Student: The target is a bacterial KfrA N-terminal DNA-binding domain-containing protein: MACAALSRLDVKRARDSLVTQGQHPSIDELCIALGNVGSKTTIHRYLKELEEEEGAALARTGSLSDTIQDLSSAGGALG

The starting antibody Fv, with VH and VL each numbered sequentially, is: VH: EVQLVQSGAEVKKPGESLKISCKGSGYTFTNGDIGWVRQMPGKGLEWMGDIDTYNSNTYYSEKFKVQVTISADKSISTAYLQWSSLKASDTAMYYCARETVFTPDGLAYWGQGTLVTVSS VL: DIVMTQTPLSLSVTPGQPASISCRSSQSLFDSNAGNALHWYLQKPGQSPQLLIYEASNRLEGVPDRFSGSGSGTDFTLKISRVEAEDVGVYYCMQTHDILLTFGQGTKVEIK

Modelled complex:
């Protein structure tokens, strides 16, 4: 793999940071948070891959974490 | 102004190789994807694949994945579509296109097309 | 791959009359981060395709307001309130919701 300045981990960290700040991680907000490098298409594709991985992992454990559910359902409570 | 200028029409025989080009100007080449779209004579548009010109990652339609190679040369702001062995069924118009800063995923800028004719 | 189905495949319209084109996807095109990832293009005779509507309902700058897009999820519509001669061509929907992009079959619009 060539040097990748924008990785899937970078996208995950940016998404998680925005959620922690009480912001919705839209593609536009993620693009800004990542320094406007690469492409919105790459960010979107990485988010799709992350969602599939996170959904599959949660399904295999047999539950959504109560902590994850609380954070997602109470997004405004963090802000 | 954003422009995508494609290489000229090609007439080839089955089994020959071919590399066509798409040169971008009027924008930062590494800011956005370049995609390739096929249109067979009298038919609709088919997305073939694209390349992230920042990190060189490629995505391909399953139909085209083993038939073509998409690449880019940042130093000359140019993307490429390449066949190692053309078939008569590759006869088509080929467009390059890129997204715009105003749309997250839309292909707002299109090249003029490159007609490729493959015949015996 | 997401299958995009357009209806009708051909449309003949009297000048000044409205036109409506449907696009249905085999999966929802809604994403909480990107919205409805459905886009509309026009390819006029002998020309490259041009983007008209992005994310289901947003007109690209310079596109006349007689064009409007609507819909969500799996059902989307492009409307032309009063068809003019320069609107002739083939209209395509295209989705960017999936990692692999797909176009609809196209709808040819002609003036009667």
């Amino acid at each position: 793999m060539a040097c990748a300045a924008l990785s899937r981990l970078d996208v995950k960290r940016a998404r998680d940071s925005l959620v922690t700040q009480g912001q919705h991680p839209s593609i536009d907000e993620l693009c800004i948070a990542l320094g406007n490098v690469g492409s919105k298409t790459t960010i979107h594709r990485y988010l799709k891959e992350l969602e599939e991985e996170e959904g599959a992992a949660l399904a295999r454990t047999g539950s959504l974490s109560d902590t994850i559910q609380d954070l997602s359902s109470a997004g405004g409570a963090l802000g | 102004e954003v422009q995508l200028v494609q290489s000229g029409a090609e007439v080839k025989k089955p089994g020959e190789s071919l590399k066509i080009s798409c040169k971008g100007s009027g924008y930062t080449f590494t800011n956005g994807d370049i995609g390739w779209v096929r249109q067979m004579p009298g038919k609709g548009l088919e997305w073939m694949g694209d390349i992230d010109t920042y990190n060189s990652n490629t995505y391909y339609s399953e139909k085209f994945k083993v038939q073509v190679t998409i690449s880019a040369d940042k130093s000359i702001s140019t993307a490429y579509l390449q066949w190692s062995s053309l078939k008569a069924s590759d006869t088509a118009m080929y467009y390059c296109a890129r997204e715009t800063v105003f749309t997250p995923d839309g292909l707002a800028y299109w090249g003029q097309g490159t007609l490729v004719t493959v015949s015996s | 791959d997401i299958v995009m189905t357009q209806t009708p495949l051909s449309l003949s319209v009297t000048p000044g009359q409205p036109a409506s084109i449907s696009c249905r996807s085999s999966q929802s095109l809604f994403d909480s981060n990107a919205g409805n990832a459905l886009h509309w293009y026009l390819q006029k005779p002998g020309q490259s395709p041009q983007l008209l509507i992005y994310e289901a309902s947003n007109r690209l700058e310079g596109v006349p307001d007689r064009f409007s897009g609507s819909g969500s999820g799996t059902d989307f519509t492009l409307k032309i309130s009063r068809v003019e001669a320069e609107d002739v061509g083939v209209y395509y929907c295209m989705q960017t919701h999936d990692i692999l992009l797909t176009f609809g079959q196209g709808t040819k619009v002609e003036i009667k």

Tutor: All structures and binding effects here are predictions, not measurements.

Student: VL L101 grazes target R45. How does L101D alter the interaction?

Tutor: The predicted interaction is diminished, and no reliable pose emerges. Despite the nearby arginine, this position may favor hydrophobic bulk over charge. The start remains our reference.

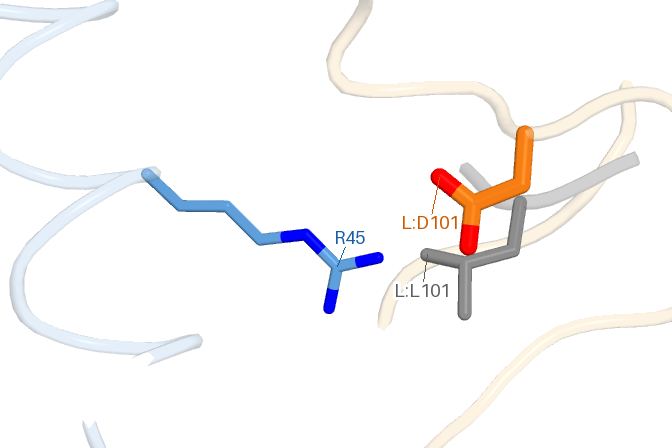
VL L101D beside target R45, with the old side chain gray, the new orange and the target blue. Here and below, any dashes link polar atoms that lie close in one sampled model; the text follows the consensus of the predictions, so the two can differ.

Student: VH D105 skims target K40, T41 and H44, and VL A34 skims I27 and H44. Does VH D105N with VL A34I impair binding?

Tutor: No, predicted binding improves, making this candidate the reference. VH N105 packs against target K40 and hydrogen-bonds to T41, while VL I34 rests on I27 and H44. Either closer fit could explain the gain.

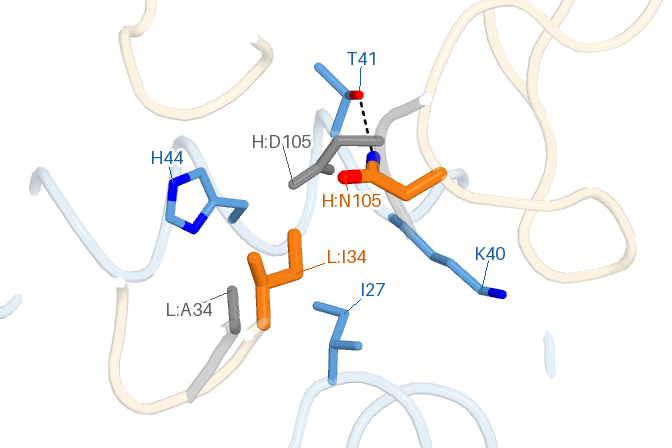
VH D105N and VL A34I with target I27, K40, T41 and H44.

Student: VH T30 has no steady contact, VH E99 hydrogen-bonds to target K40 and T41, and VL L101 brushes T41 and R45. Do VH T30E, VH E99V and VL L101V weaken or strengthen the grip?

Tutor: They greatly weaken the predicted grip, leaving no dependable pose. Valine cannot make glutamate's side-chain hydrogen bonds, although the other mutations may contribute.

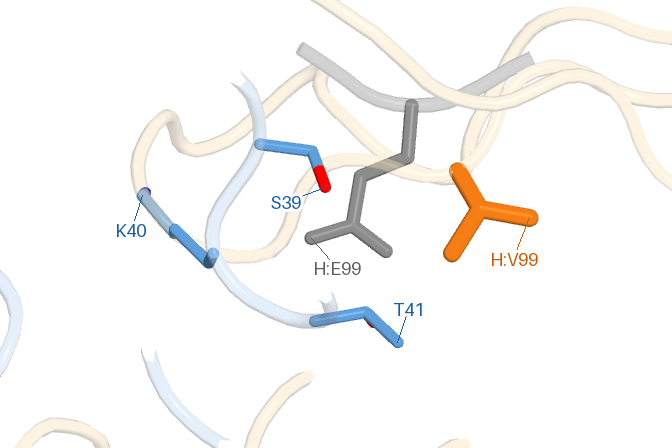
VH E99V overlaid on the reference pose, with target S39, K40 and T41.

Student: VH Y54 lies against target A5. What consequence does Y54L have, paired with VL L101Y at that lightly touching leucine?

Tutor: Essentially none for computed binding, so the reference stays. VH L54 still meets target A5, and VL Y101 hydrogen-bonds to R45. Contacts gained and lost elsewhere may cancel out.

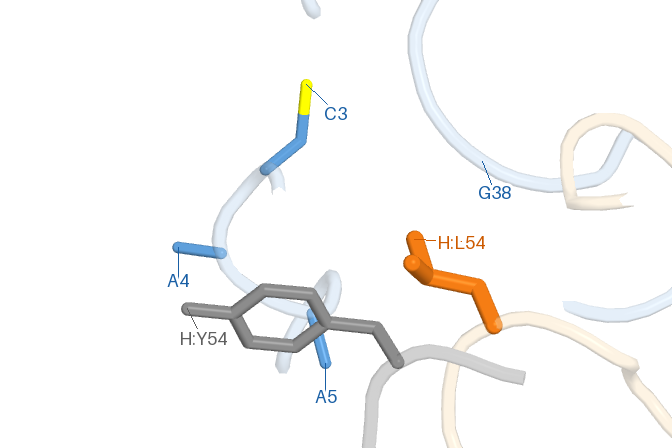
VH Y54L with target C3, A4, A5 and G38.

Student: VH D50 forms a salt bridge with target R45, and VL D31 leans on H44. How do VH D50A and VL D31N alter the interaction?

Tutor: The modelled interaction is sharply diminished, without a trustworthy pose. Losing the salt bridge is a plausible cause, but two charges disappear together.

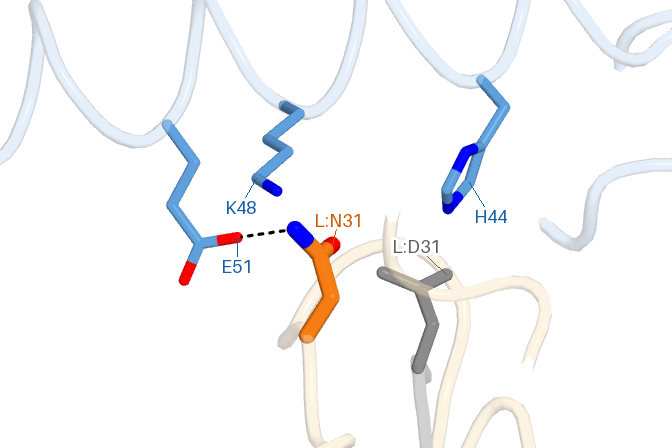
VL D31N with target H44, K48 and E51.

Student: VH T100 grazes target G38 through K40, and VH P104 grazes K40. Do T100K and P104N impair binding?

Tutor: Yes, predicted binding is badly impaired, and the pose is uncertain. Lysine may repel target K40, or losing proline may loosen the loop.

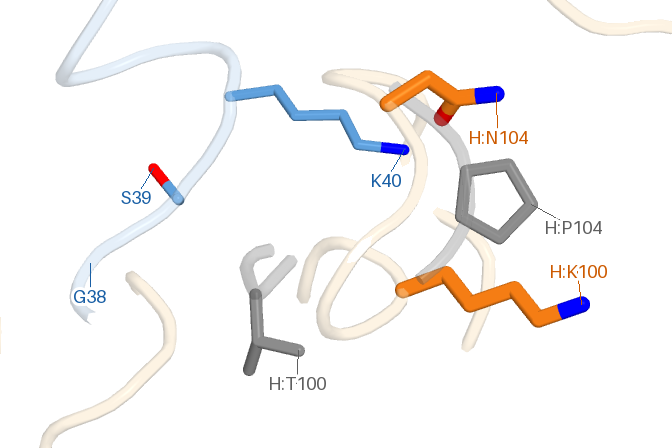
VH T100K and P104N overlaid on the reference pose, with target G38, S39 and K40.

Student: Do VH E99Y and T100I, replacing the glutamate bonded to target K40 and T41 and its lightly touching neighbor, weaken or strengthen the grip?

Tutor: They weaken the expected grip severely, with no convincing pose. Tyrosine probably fits poorly where a carboxylate accepts hydrogen bonds from backbone, though isoleucine may also hurt.

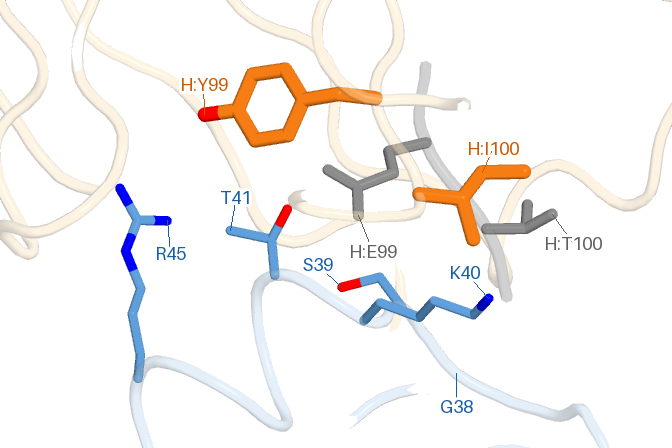
VH E99Y and T100I with target G38 through T41 and R45.

Student: VH N31 bonds to the backbone of target N36 and G38, while VH Y54 contacts A5. What consequence do N31R and Y54G have?

Tutor: Predicted binding becomes stronger, and this becomes the reference. VH R31 bonds to the backbone of target G35 and N36, and VH G54 scarcely reaches A5. VH N55 gains hydrogen bonds to target L6 and Y46, and VH N57 to Y46, perhaps because their loop settles closer.

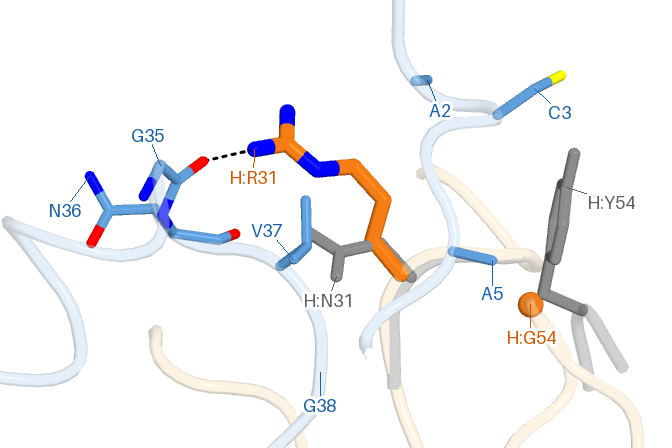
VH N31R and Y54G with target A5 and G35 through G38.

Student: VH Y59 contacts target R45, Y46 and E49, and VH V101 nestles against C31, N36 and S39. How do Y59R and V101I alter the interaction?

Tutor: The computed interaction is greatly diminished, with no reliable pose. Arginine may repel target R45, and isoleucine may crowd a snug site.

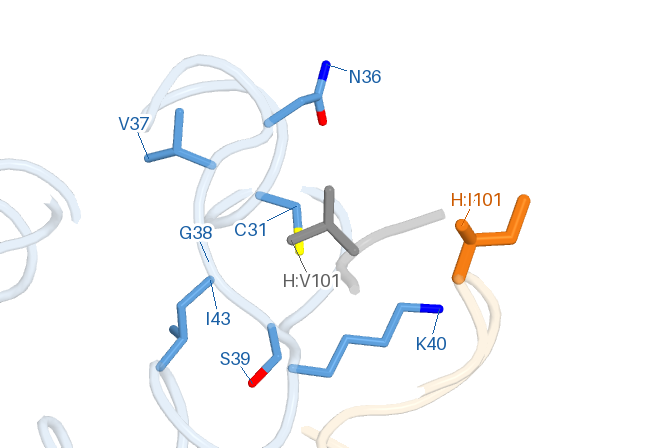
VH V101I overlaid on the reference pose, with target C31, N36 through K40, and I43.

Student: VH N57 hydrogen-bonds to target Y46. Does N57D impair binding?

Tutor: No, it improves predicted binding and joins the reference. Aspartate keeps that bond and adds a salt bridge to target R8, so the benefit likely comes from adding a complementary charge in nearly the same shape.

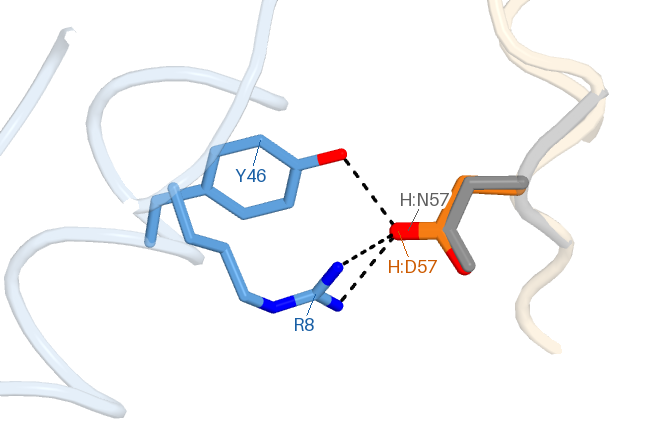
VH N57D with target R8 and Y46.

Student: VH R31 bonds to target G35, VH Y59 to R8 and E49, and VL N33 to P25 and I27. Do VH R31N, VH Y59F and VL N33V weaken or strengthen the grip?

Tutor: They strengthen the modelled grip, and all enter the reference. VH N31 regains its backbone partners, target N36 and G38, and VH F59 packs against R45 and Y46. VL V33 keeps the backbone bond to target I27 and presses on I27 and L47. This candidate cannot separate their contributions.

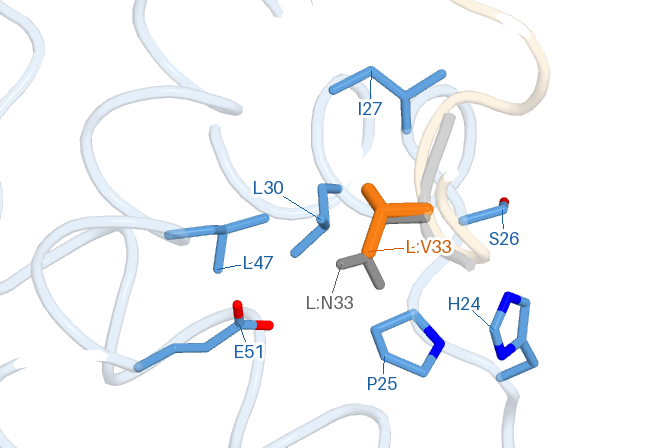
VL N33V with target H24 through I27, L30, L47 and E51.

Student: VH F102 rests on target N36. What consequence does F102L have?

Tutor: Predicted binding is about unchanged, and the reference stands. Leucine also rests on target N36, suggesting that the ring is dispensable.

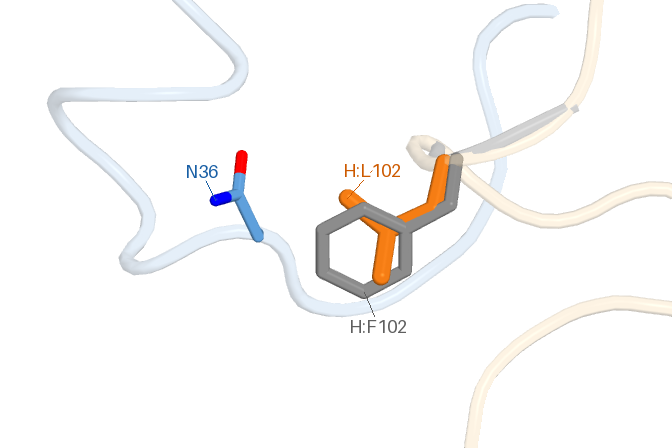
VH F102L with target N36.

Student: VH D50 still pairs with target R45. How does D50S alone alter the interaction?

Tutor: The predicted interaction is diminished. Serine, short and neutral, hardly reaches the arginine, so this single mutation points to the salt bridge's value.

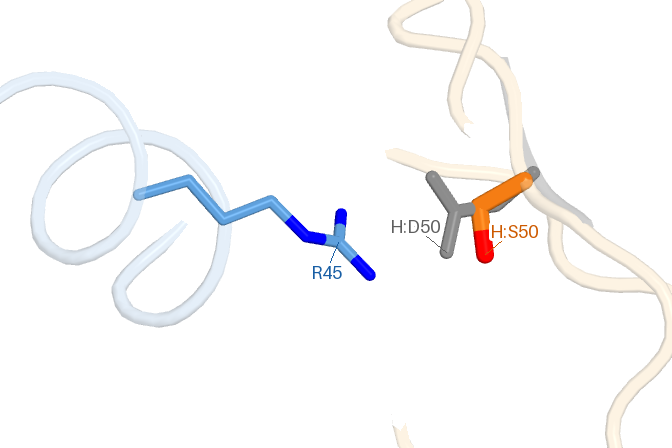
VH D50S with target R45.

Student: VH D52 brushes target L6, G38 and T42, while VL I34 sits on I27 and H44. Do VH D52H and VL I34Y impair binding?

Tutor: Yes, computed binding is impaired. Histidine packs against target G38 and T42, and tyrosine bonds to the backbone of K40 and T41. VH N105 loses its bond to target T41, but the contacts do not clearly explain the decline.

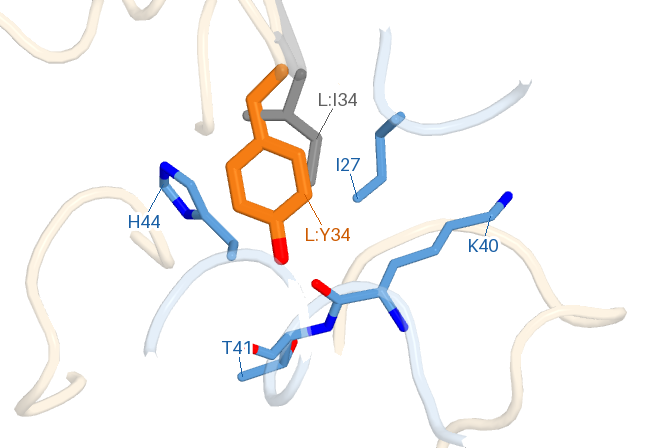
VL I34Y with target I27, K40, T41 and H44.

Student: VL V33 touches target I27 and L47. Does reverting it with V33N weaken or strengthen the grip?

Tutor: Neither, the predicted grip is essentially unchanged, and the reference keeps valine. Asparagine trades packing against target I27 for a hydrogen bond to P25. The backbone bond to target I27 persists and may matter more.

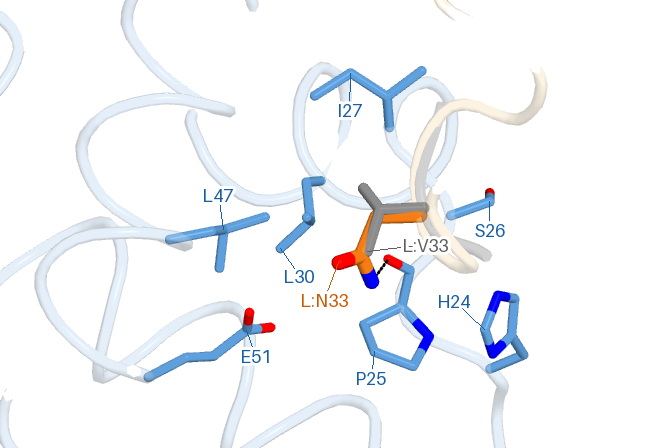
VL V33N with target H24 through I27, L30, L47 and E51.

Student: VH G54 skims target A5, VH F59 covers R45 and Y46, and VL I99 contacts R45. What consequence do VH G54I, VH F59D and VL I99W have?

Tutor: Expected binding becomes far weaker, and no dependable pose emerges. Lost aromatic packing or added bulk at the other positions could be responsible.

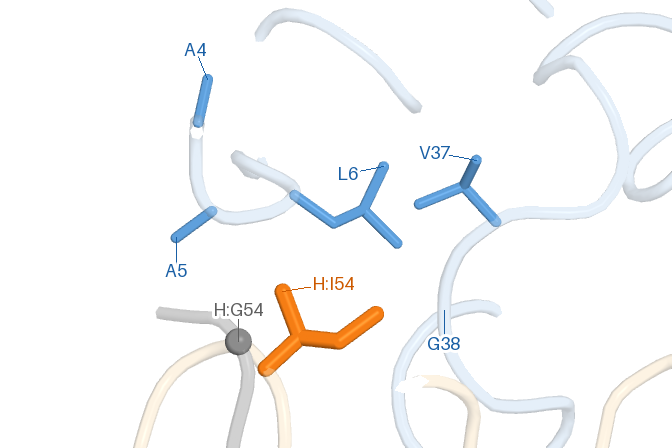
VH G54I with target A4, A5, L6, V37 and G38.

Student: VH E99 bonds to target K40 and T41 and packs against S39 and T41, while VL I99 lies along R45. How do VH E99N and VL I99Y alter the interaction?

Tutor: The modelled interaction is diminished. Asparagine retains hydrogen bonds to target K40 and T41, and tyrosine extends to K48 and E52. These apparently cannot offset losing the glutamate's packing and VH N105's contacts.

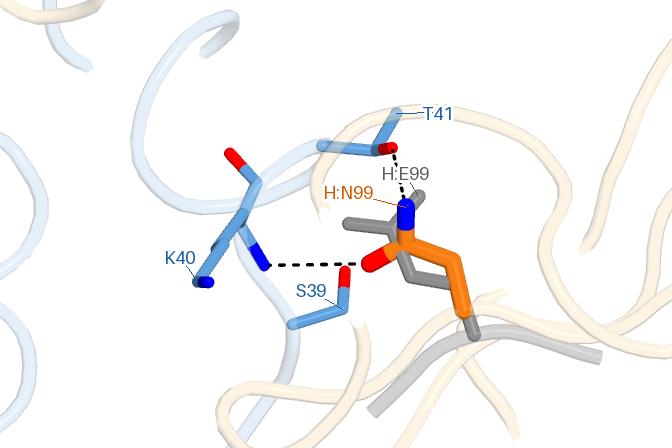
VH E99N with target S39, K40 and T41.

Student: VH D50 and F59 both engage target R45, and VL V33 meets I27 and L47. Do VH D50E, VH F59Y and VL V33Y impair binding?

Tutor: Yes, predicted binding is severely impaired, and the pose shifts. VH E50 bonds to target T41 instead of R45, VH Y59 bonds to R45, and VL Y33 reaches R15 and E51. Earlier references tolerate VH Y59, so the longer acid or bulky VL Y33 seems the likelier cause.

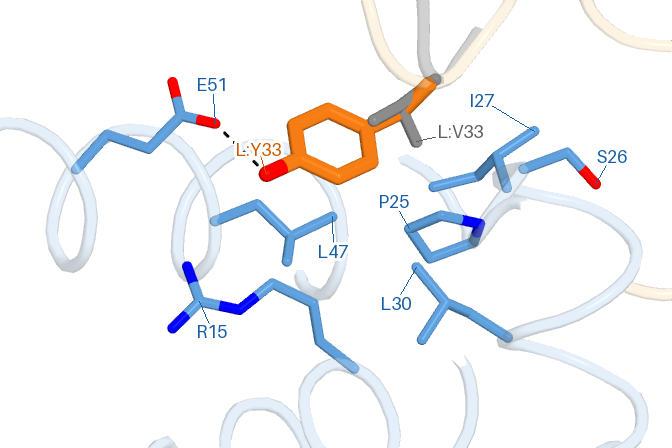
VL V33Y with target R15, P25, I27, L47 and E51.

Student: Which candidate is best overall?

Tutor: The one carrying VH Y54G, N57D, Y59F and D105N with VL N33V and A34I. It has a confidently modelled interface and is predicted to bind far better than the start: VH: EVQLVQSGAEVKKPGESLKISCKGSGYTFTNGDIGWVRQMPGKGLEWMGDIDTGNSDTFYSEKFKVQVTISADKSISTAYLQWSSLKASDTAMYYCARETVFTPNGLAYWGQGTLVTVSS VL: DIVMTQTPLSLSVTPGQPASISCRSSQSLFDSVIGNALHWYLQKPGQSPQLLIYEASNRLEGVPDRFSGSGSGTDFTLKISRVEAEDVGVYYCMQTHDILLTFGQGTKVEIK

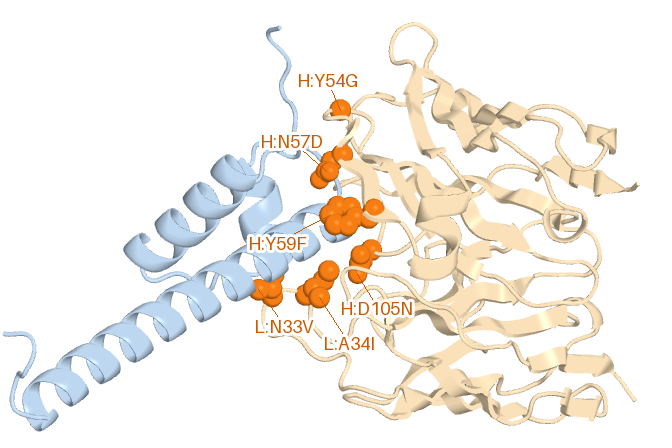
The final complex, target pale blue and binder pale orange, with side chains differing from the start as orange spheres.

Student: What does this target want from a binder?

Tutor: The predictions favor aspartates at VH 50 and 57 facing target R45 and R8, both supported by single mutations. Combined mutations suggest keeping VH E99 and N105 for hydrogen bonds around target K40 and T41, an aromatic at VH 59 against R45 and Y46, compact VH V101 near C31, and VL I34 on I27 and H44. VL 33 accepts valine or asparagine, and VH 102 phenylalanine or leucine.

They disfavor aspartate at VL 101 and serine at VH 50 and, less certainly, charges at VH 59, larger residues at VH 100, and tyrosine at VL 33 or 34.